# A nanobody against an E. coli Ig-like domain

The starting design is a nanobody that lays its CDR3 loop along a strand of its target, an Ig-like domain-containing protein from Escherichia coli. All structures and binding outcomes here come from computation, with nothing measured in the lab.

Target: PASASVKVGATTTLTFTVKPDGASDKAISVHSSDPQTATVTLNGLVATVKGVKQGSVSIVGMTADGNFVAVAAVAVSAAG

Starting design: QVQLQESGGGLVQAGGSLRLSCAASGRTDSVILMGWFRQAPGKEREFVAAIVLSVGITKYVDSVKGRFTISRDNSKNTVYLEMNSLKPEDTAVYYCGASVKREAPIQEESYYTYWGQGTQVTVSS

A model of the two together, with the target as the first chain:
């Protein structure tokens, strides 16, 4: 998805799609634009985003060869 | 709309250095990726370097790795290309491009929506 939301202390998931034009390596890396606001971990093509502090971040997925990028916006809201 | 303005080109001796700048204005919050392409006379525009603005991740064409550095200053909406160890084959018009697409092949010029006017870099032997 192009965007998601999560509350502080909660998690949500993002799934990145890789277009495999003959490539054998479908691995990606994921990066948070501000881990103090939200952290991200990766299992396969599914990223788990954990809200840390109210704010917003970008979660960037990139193919291992660095030739393709996808960016998702994540809003972190206060725990209710 | 995003407007891009390049600067910093010029004439330099082989082995020398130049720093190009690309300042973005307008709806810059929509920009995901900025990059540099170059076009030598009679040749197609080719990818040089790009940076993912939100995280600072970079990609370079193999021929410039170790010599060129792309960087950003998000507070000024500006991207820089520091070019070191310049060679005559680096002579070209350098164009800054910006992409607003959330999914993009980094090296493909057709995915860059906005372009600057270009700045000439000439490397003499």
């Amino acid at each position: 998805p192009a965007s998601a939301s999560v509350k502080v202390g909660a998690t949500t998931t993002l799934t990145f799609t890789v277009k495999p034009d003959g490539a054998s390596d479908k691995a990606i890396s994921v990066h948070s634009s501000d881990p103090q606001t939200a952290t991200v971990t990766l299992n396969g093509l599914v990223a788990t985003v954990k809200g840390v502090k109210q704010g917003s971040v970008s979660i960037v997925g990139m193919t291992a060869d660095g030739n393709f990028v996808a960016v998702a916006a994540v809003a972190v809201s206060a725990a209710g | 709309q995003v407007q891009l303005q390049e600067s910093g080109g010029g004439l330099v001796q082989a082995g020398g250095s130049l720093r190009l700048s690309c300042a973005a204005s307008g709806r810059t919050d929509s920009v995901i990726l900025m990059g540099w392409f170059r076009q030598a006379p009679g040749k197609e525009r080719e990818f040089v370097a790009a940076i993912v603005l939100s995280v600072g991740i970079t990609k370079y064409v193999d021929s410039v790795k170790g010599r060129f550095t792309i960087s950003r200053d998000n507070s000024k909406n500006t991207v820089y290309l520091e070019m070191n160890s310049l060679k005559p084959e680096d002579t070209a018009v350098y164009y800054c491009g910006a992409s607003v697409k959330r999914e993009a092949p980094i090296q493909e010029e057709s995915y860059y929506t906005y372009w600057g006017q270009g700045t000439q870099v000439t490397v003499s032997s």

Numbering runs sequentially along each chain, without an antibody scheme. Binder R102, A104 and I106 form backbone hydrogen bonds with target V71, V69 and N67, while binder E103 and P105 rest on target F68. In CDR2, V52, V55 and I57 cover the target's H31, S33, V60 and M62, and K59 reaches its D65–N67 loop. CDR1 adds I32 against target V71.

Every change is made in the binder and judged against the current lead, the best design so far.

## The CDR2 patch

Round 1. Does binding go down after V52F?

Prediction: Yes, it goes down, and the starting design remains the lead. V52 sits against target V60, whereas the variant has no reliably modelled pose. A phenyl ring may be too large for this spot.

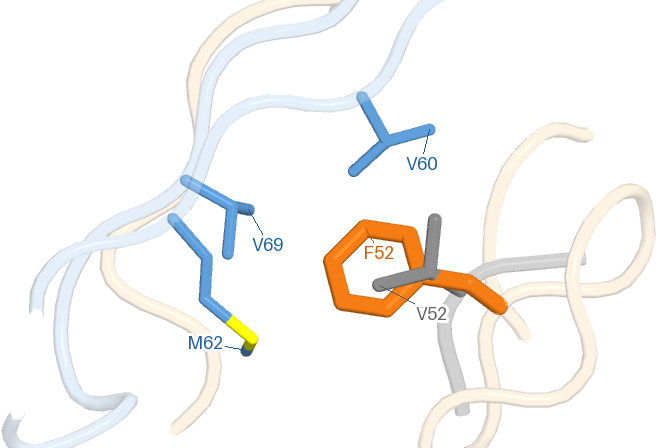
V52F near target V60, M62 and V69, with the old side chain gray, the new one orange and target residues blue. Only one of the repeated predictions is pictured each time, with dashes for its possible hydrogen bonds; the text follows the consensus of the predictions, so the two can differ.

Round 2. Does I57N strengthen binding?

Prediction: No, binding stays about the same, and the change is left behind. Asparagine lies against target H31 and M62 just as isoleucine does, suggesting that this site tolerates a polar group of similar size.

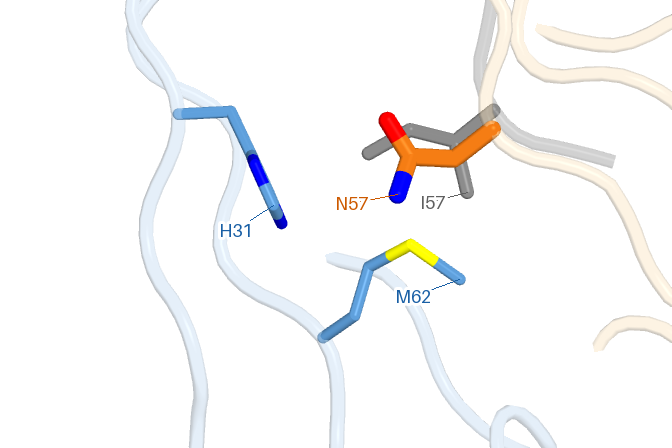
I57N beside target H31 and M62.

## The CDR3 strand and neighboring CDR2

Round 3. Suppose S54G in CDR2 is combined with A104S and I106T in CDR3. Is that an upgrade?

Prediction: No, a large downgrade, so all three are dropped. In the lead, S54 only grazes the target, A104 pairs with target V69, and I106 pairs with target N67 while touching V69. The variant's pose is too uncertain to show what becomes of these contacts, and no single change can be blamed.

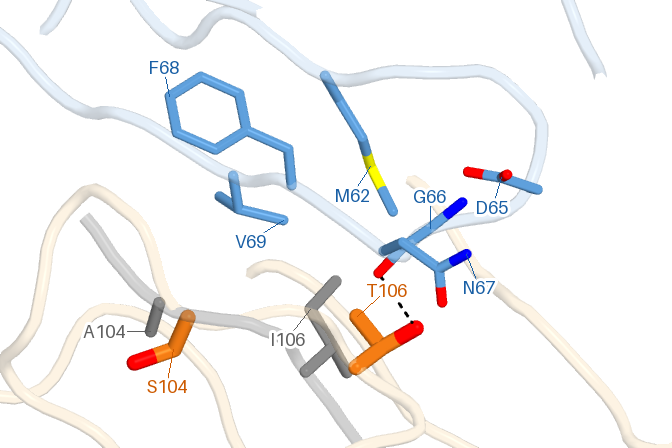
I106T and A104S near target M62 and D65–V69.

Round 4. Does binding fall with I57L, P105R and I106V together?

Prediction: No, it rises instead, and this becomes the current lead. L57 and V106 keep their predecessors' contacts. Where P105 touches target F68, the longer R105 also reaches P20 and D21 and hydrogen-bonds to the K19 backbone. Binder K59 loses its bond to target N67. Arginine's reach may help, but the gain belongs to the three changes as a group.

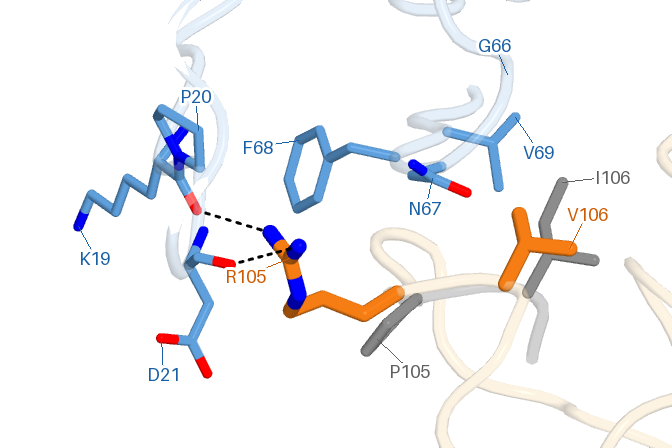
I106V and P105R with target K19–D21 and G66–V69.

Round 5. Does A104G make binding stronger?

Prediction: No, it is about the same, so A104 stays. The bond to target V69 uses the backbone and survives removal of the methyl group. Elsewhere, binder K59 and R102 gain hydrogen bonds to target N67 and A2, while Q107 trades its bond to N67 for simple contact.

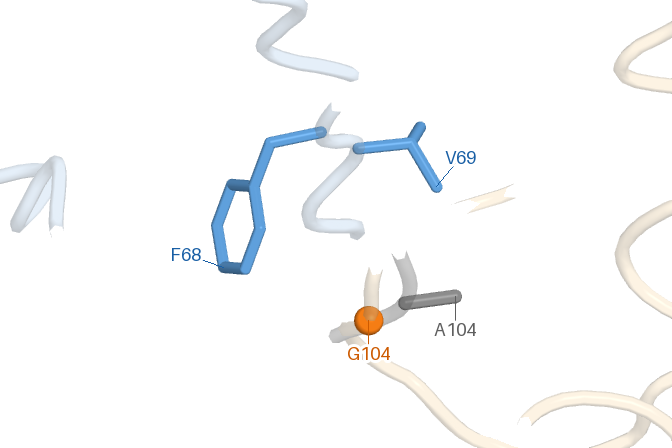
A104G beside target F68 and V69.

Round 6. Would swapping in V106N be an upgrade?

Prediction: No, more of a wash, and the lead is unchanged. Asparagine retains the backbone pairing with target N67 and adds a hydrogen bond to the G66 backbone, but gives up contact with V69, which binder V52 now touches. These gains and losses may cancel.

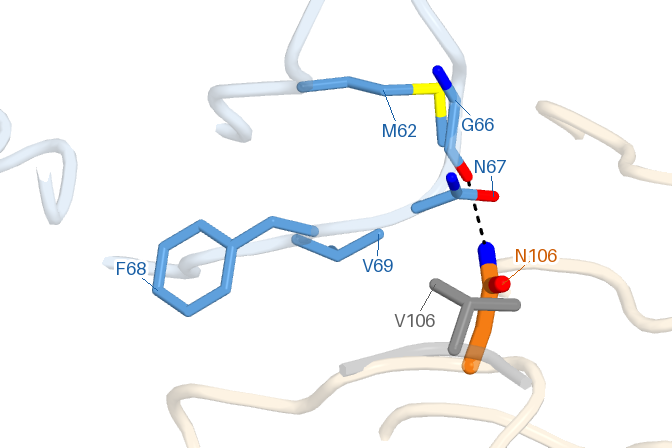
V106N among target M62 and G66–V69.

Round 7. After S54G, L57I and V106F, does binding go down?

Prediction: Yes, it goes down, and none is kept. G54 barely brushes the target, and I57 matches leucine's contacts. F106 still pairs with target N67 and spreads onto M62 and G66. Binder K59 regains its bond to N67 but leaves G66, V55 leaves target H31, and Q107 loses its bond to N67. The ring may crowd its neighbors, though it is not tested alone.

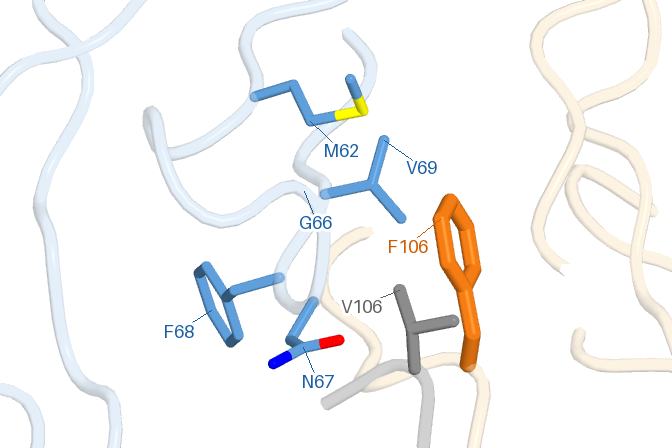
V106F among target M62 and G66–V69.

## CDR3 around the target's N67 and F68

Round 8. Does Q107P strengthen binding?

Prediction: Yes, it does, and the variant becomes the current lead. Glutamine's hydrogen bond to target N67 gives way to proline resting against that residue, and binder K59 bonds to N67 again. Proline restricts the backbone, so it may steady the loop just past the paired strand.

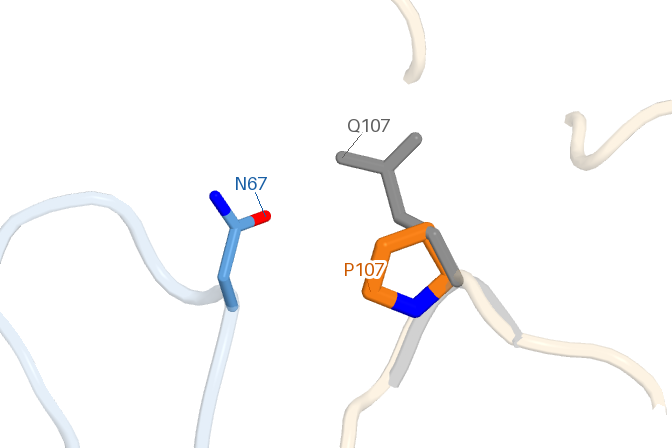
Q107P beside target N67.

Round 9. Suppose V106L goes in. Is binding better for it?

Prediction: No, it comes out about even, so V106 stays. Leucine keeps the backbone bond to target N67 and the contact with V69, and extends to M62 and F68. Touching more hydrophobic surface brings no evident benefit here.

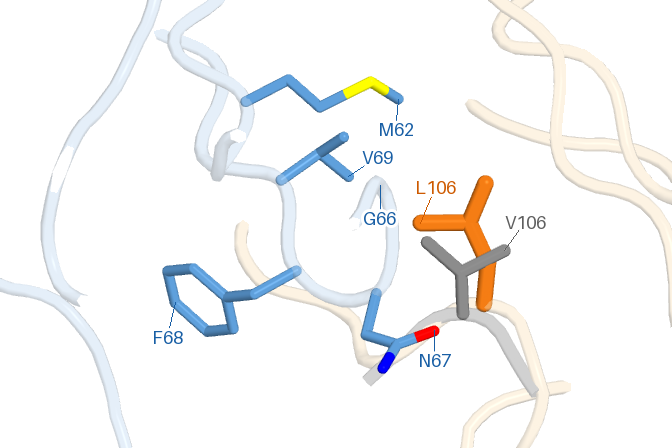
V106L among target M62 and G66–V69.

Round 10. Does binding drop with L57I, R105P and E108Y?

Prediction: Yes, it drops, and the lead stands. I57 keeps target H31 and M62. R105 touches the target only lightly in this lead, while P105 rests on F68, as V106 now does too. Neither residue at 108 makes steady contact. The contacts do not explain the loss.

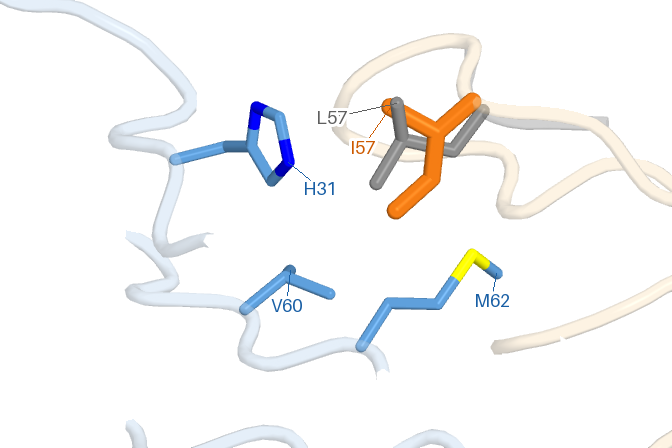
L57I near target H31, V60 and M62.

## Across the CDR2 and CDR3 surfaces

Round 11. Does S54R tighten binding?

Prediction: No, it stays roughly level, and S54 remains. Serine skims target S33, S58 and V60, while arginine settles against S58. This position seems peripheral, with room for a long side chain but little to gain from one.

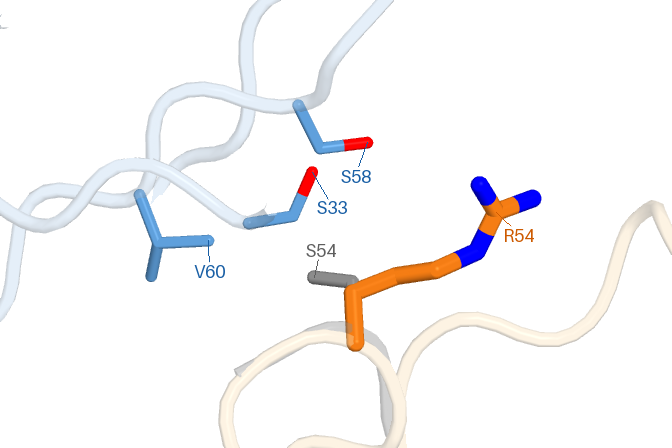
S54R near target S33, S58 and V60.

Round 12. Would A104V be a step up?

Prediction: No, more of a wash, so it is set aside. Like alanine and glycine, valine pairs with target V69 through its backbone, which probably explains the indifference. Binder V52 gains contact with V69, and R102 loses contact with target A2.

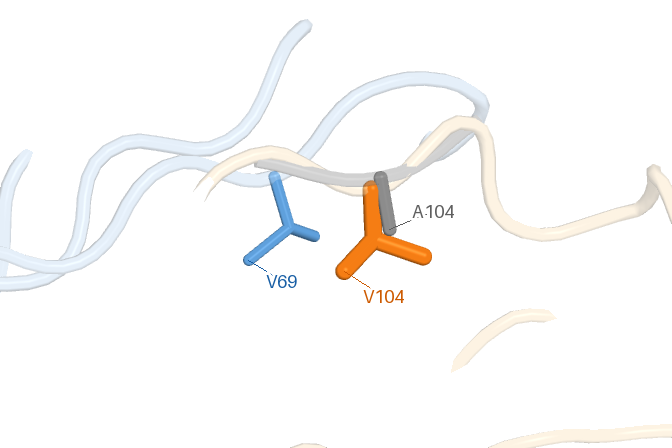
A104V beside target V69.

Round 13. Does binding go down after V55E?

Prediction: Yes, sharply, and V55 stays. Glutamate still touches target H31, S33 and V60 and adds a hydrogen bond to the S33 backbone. Binder R105 also gains a salt bridge to target D21. The likely cost is pulling a charge out of water and placing it against hydrophobic V60, which the new bonds may not repay.

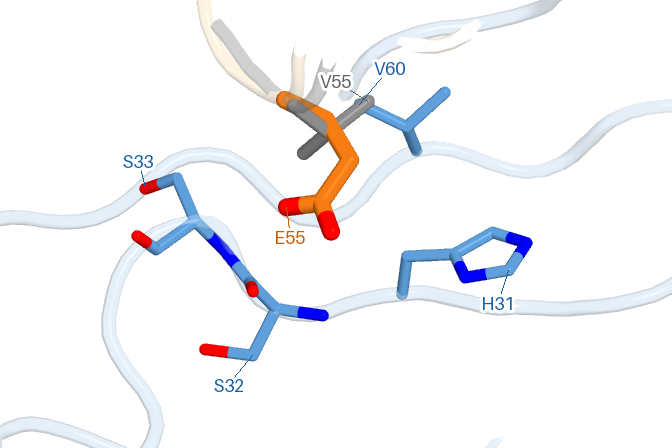
V55E with target H31–S33 and V60.

Round 14. Does E103R strengthen binding?

Prediction: Yes, it strengthens binding, giving a new lead. Both side chains lie across target F68 and A70, so the contacts alone do not explain the gain. Arginine's long chain and flat, positive tip may suit an aromatic surface better than a carboxylate does.

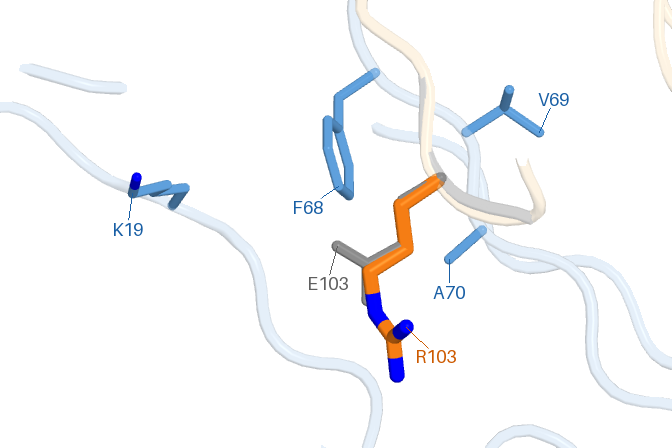
E103R with target K19 and F68–A70.

Round 15. Suppose V55W, R102F and A104L arrive together. Is that an upgrade?

Prediction: No, a downgrade, and all are discarded. W55 leaves target S33, spreads onto S29, V30 and G61, and hydrogen-bonds to H31. F102 and L104 keep their backbone bonds and add packing on target V71 and A73, and on V69, respectively. However, binder V52 shifts from target V60 to M62, and L57 loses H31 as S54 bonds to it. The added bulk may displace CDR2, but no one change is isolated.

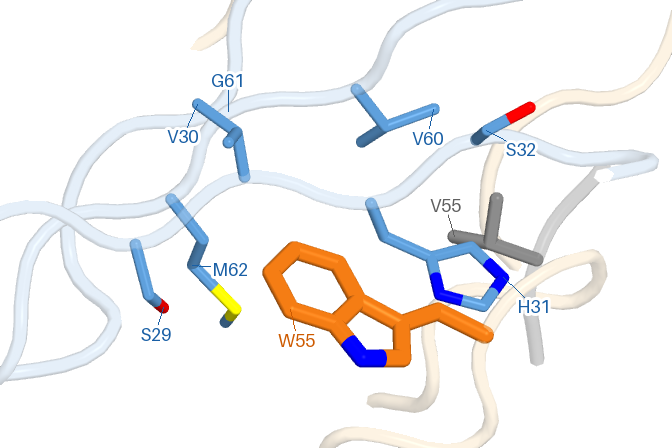
V55W with target S29–S32 and V60–M62.

Round 16. Does binding decline with R102I?

Prediction: No, it stays level, and R102 is retained. Isoleucine preserves the backbone bond to target V71 and adds contact with A2. The backbone pairing appears to matter more here than the charge.

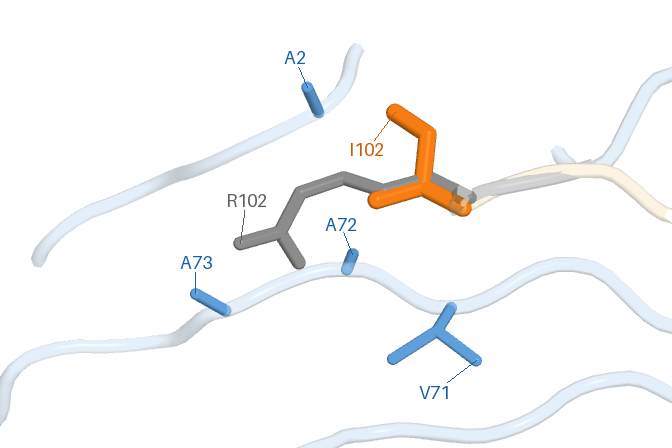
R102I near target A2 and V71–A73.

## The whole interface

The best design is the round 14 lead, carrying I57L, E103R, P105R, I106V and Q107P. It is predicted to bind far better than the start, with moderate confidence in the modelled interface.

Final design: QVQLQESGGGLVQAGGSLRLSCAASGRTDSVILMGWFRQAPGKEREFVAAIVLSVGLTKYVDSVKGRFTISRDNSKNTVYLEMNSLKPEDTAVYYCGASVKRRARVPEESYYTYWGQGTQVTVSS

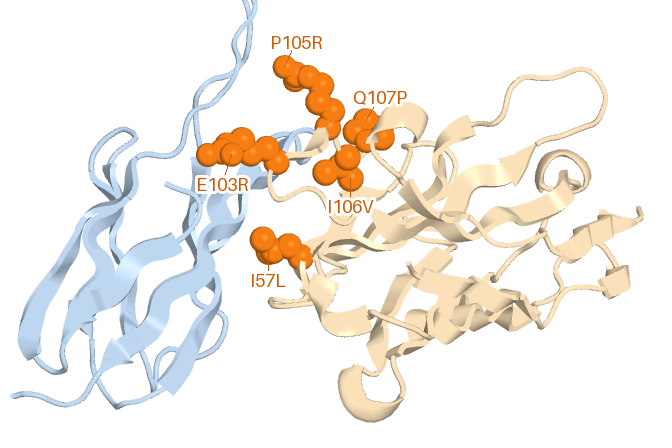
The final complex, with the target pale blue, the binder pale orange and side chains that differ from the start as orange spheres.

The predictions favor a CDR3 whose backbone at 102, 104 and 106 pairs with target V71, V69 and N67. Side chains there have some freedom: arginine or isoleucine at 102, glycine, alanine or valine at 104, and valine, leucine or asparagine at 106. Arginine at 103 over target F68 and A70, and proline at 107 against N67, each improve predicted binding on their own. L57, R105 and V106 are favored only as a set.

In CDR2, the predictions favor compact hydrophobic valines at 52 and 55 against target V60, and a medium-sized side chain at 57 against H31 and M62. Binder K59 on the target's D65–N67 loop and I32 on V71 complete the modelled interface. They argue against phenylalanine at 52, a negative charge at 55, and enlarging several interface residues at once merely to add contacts.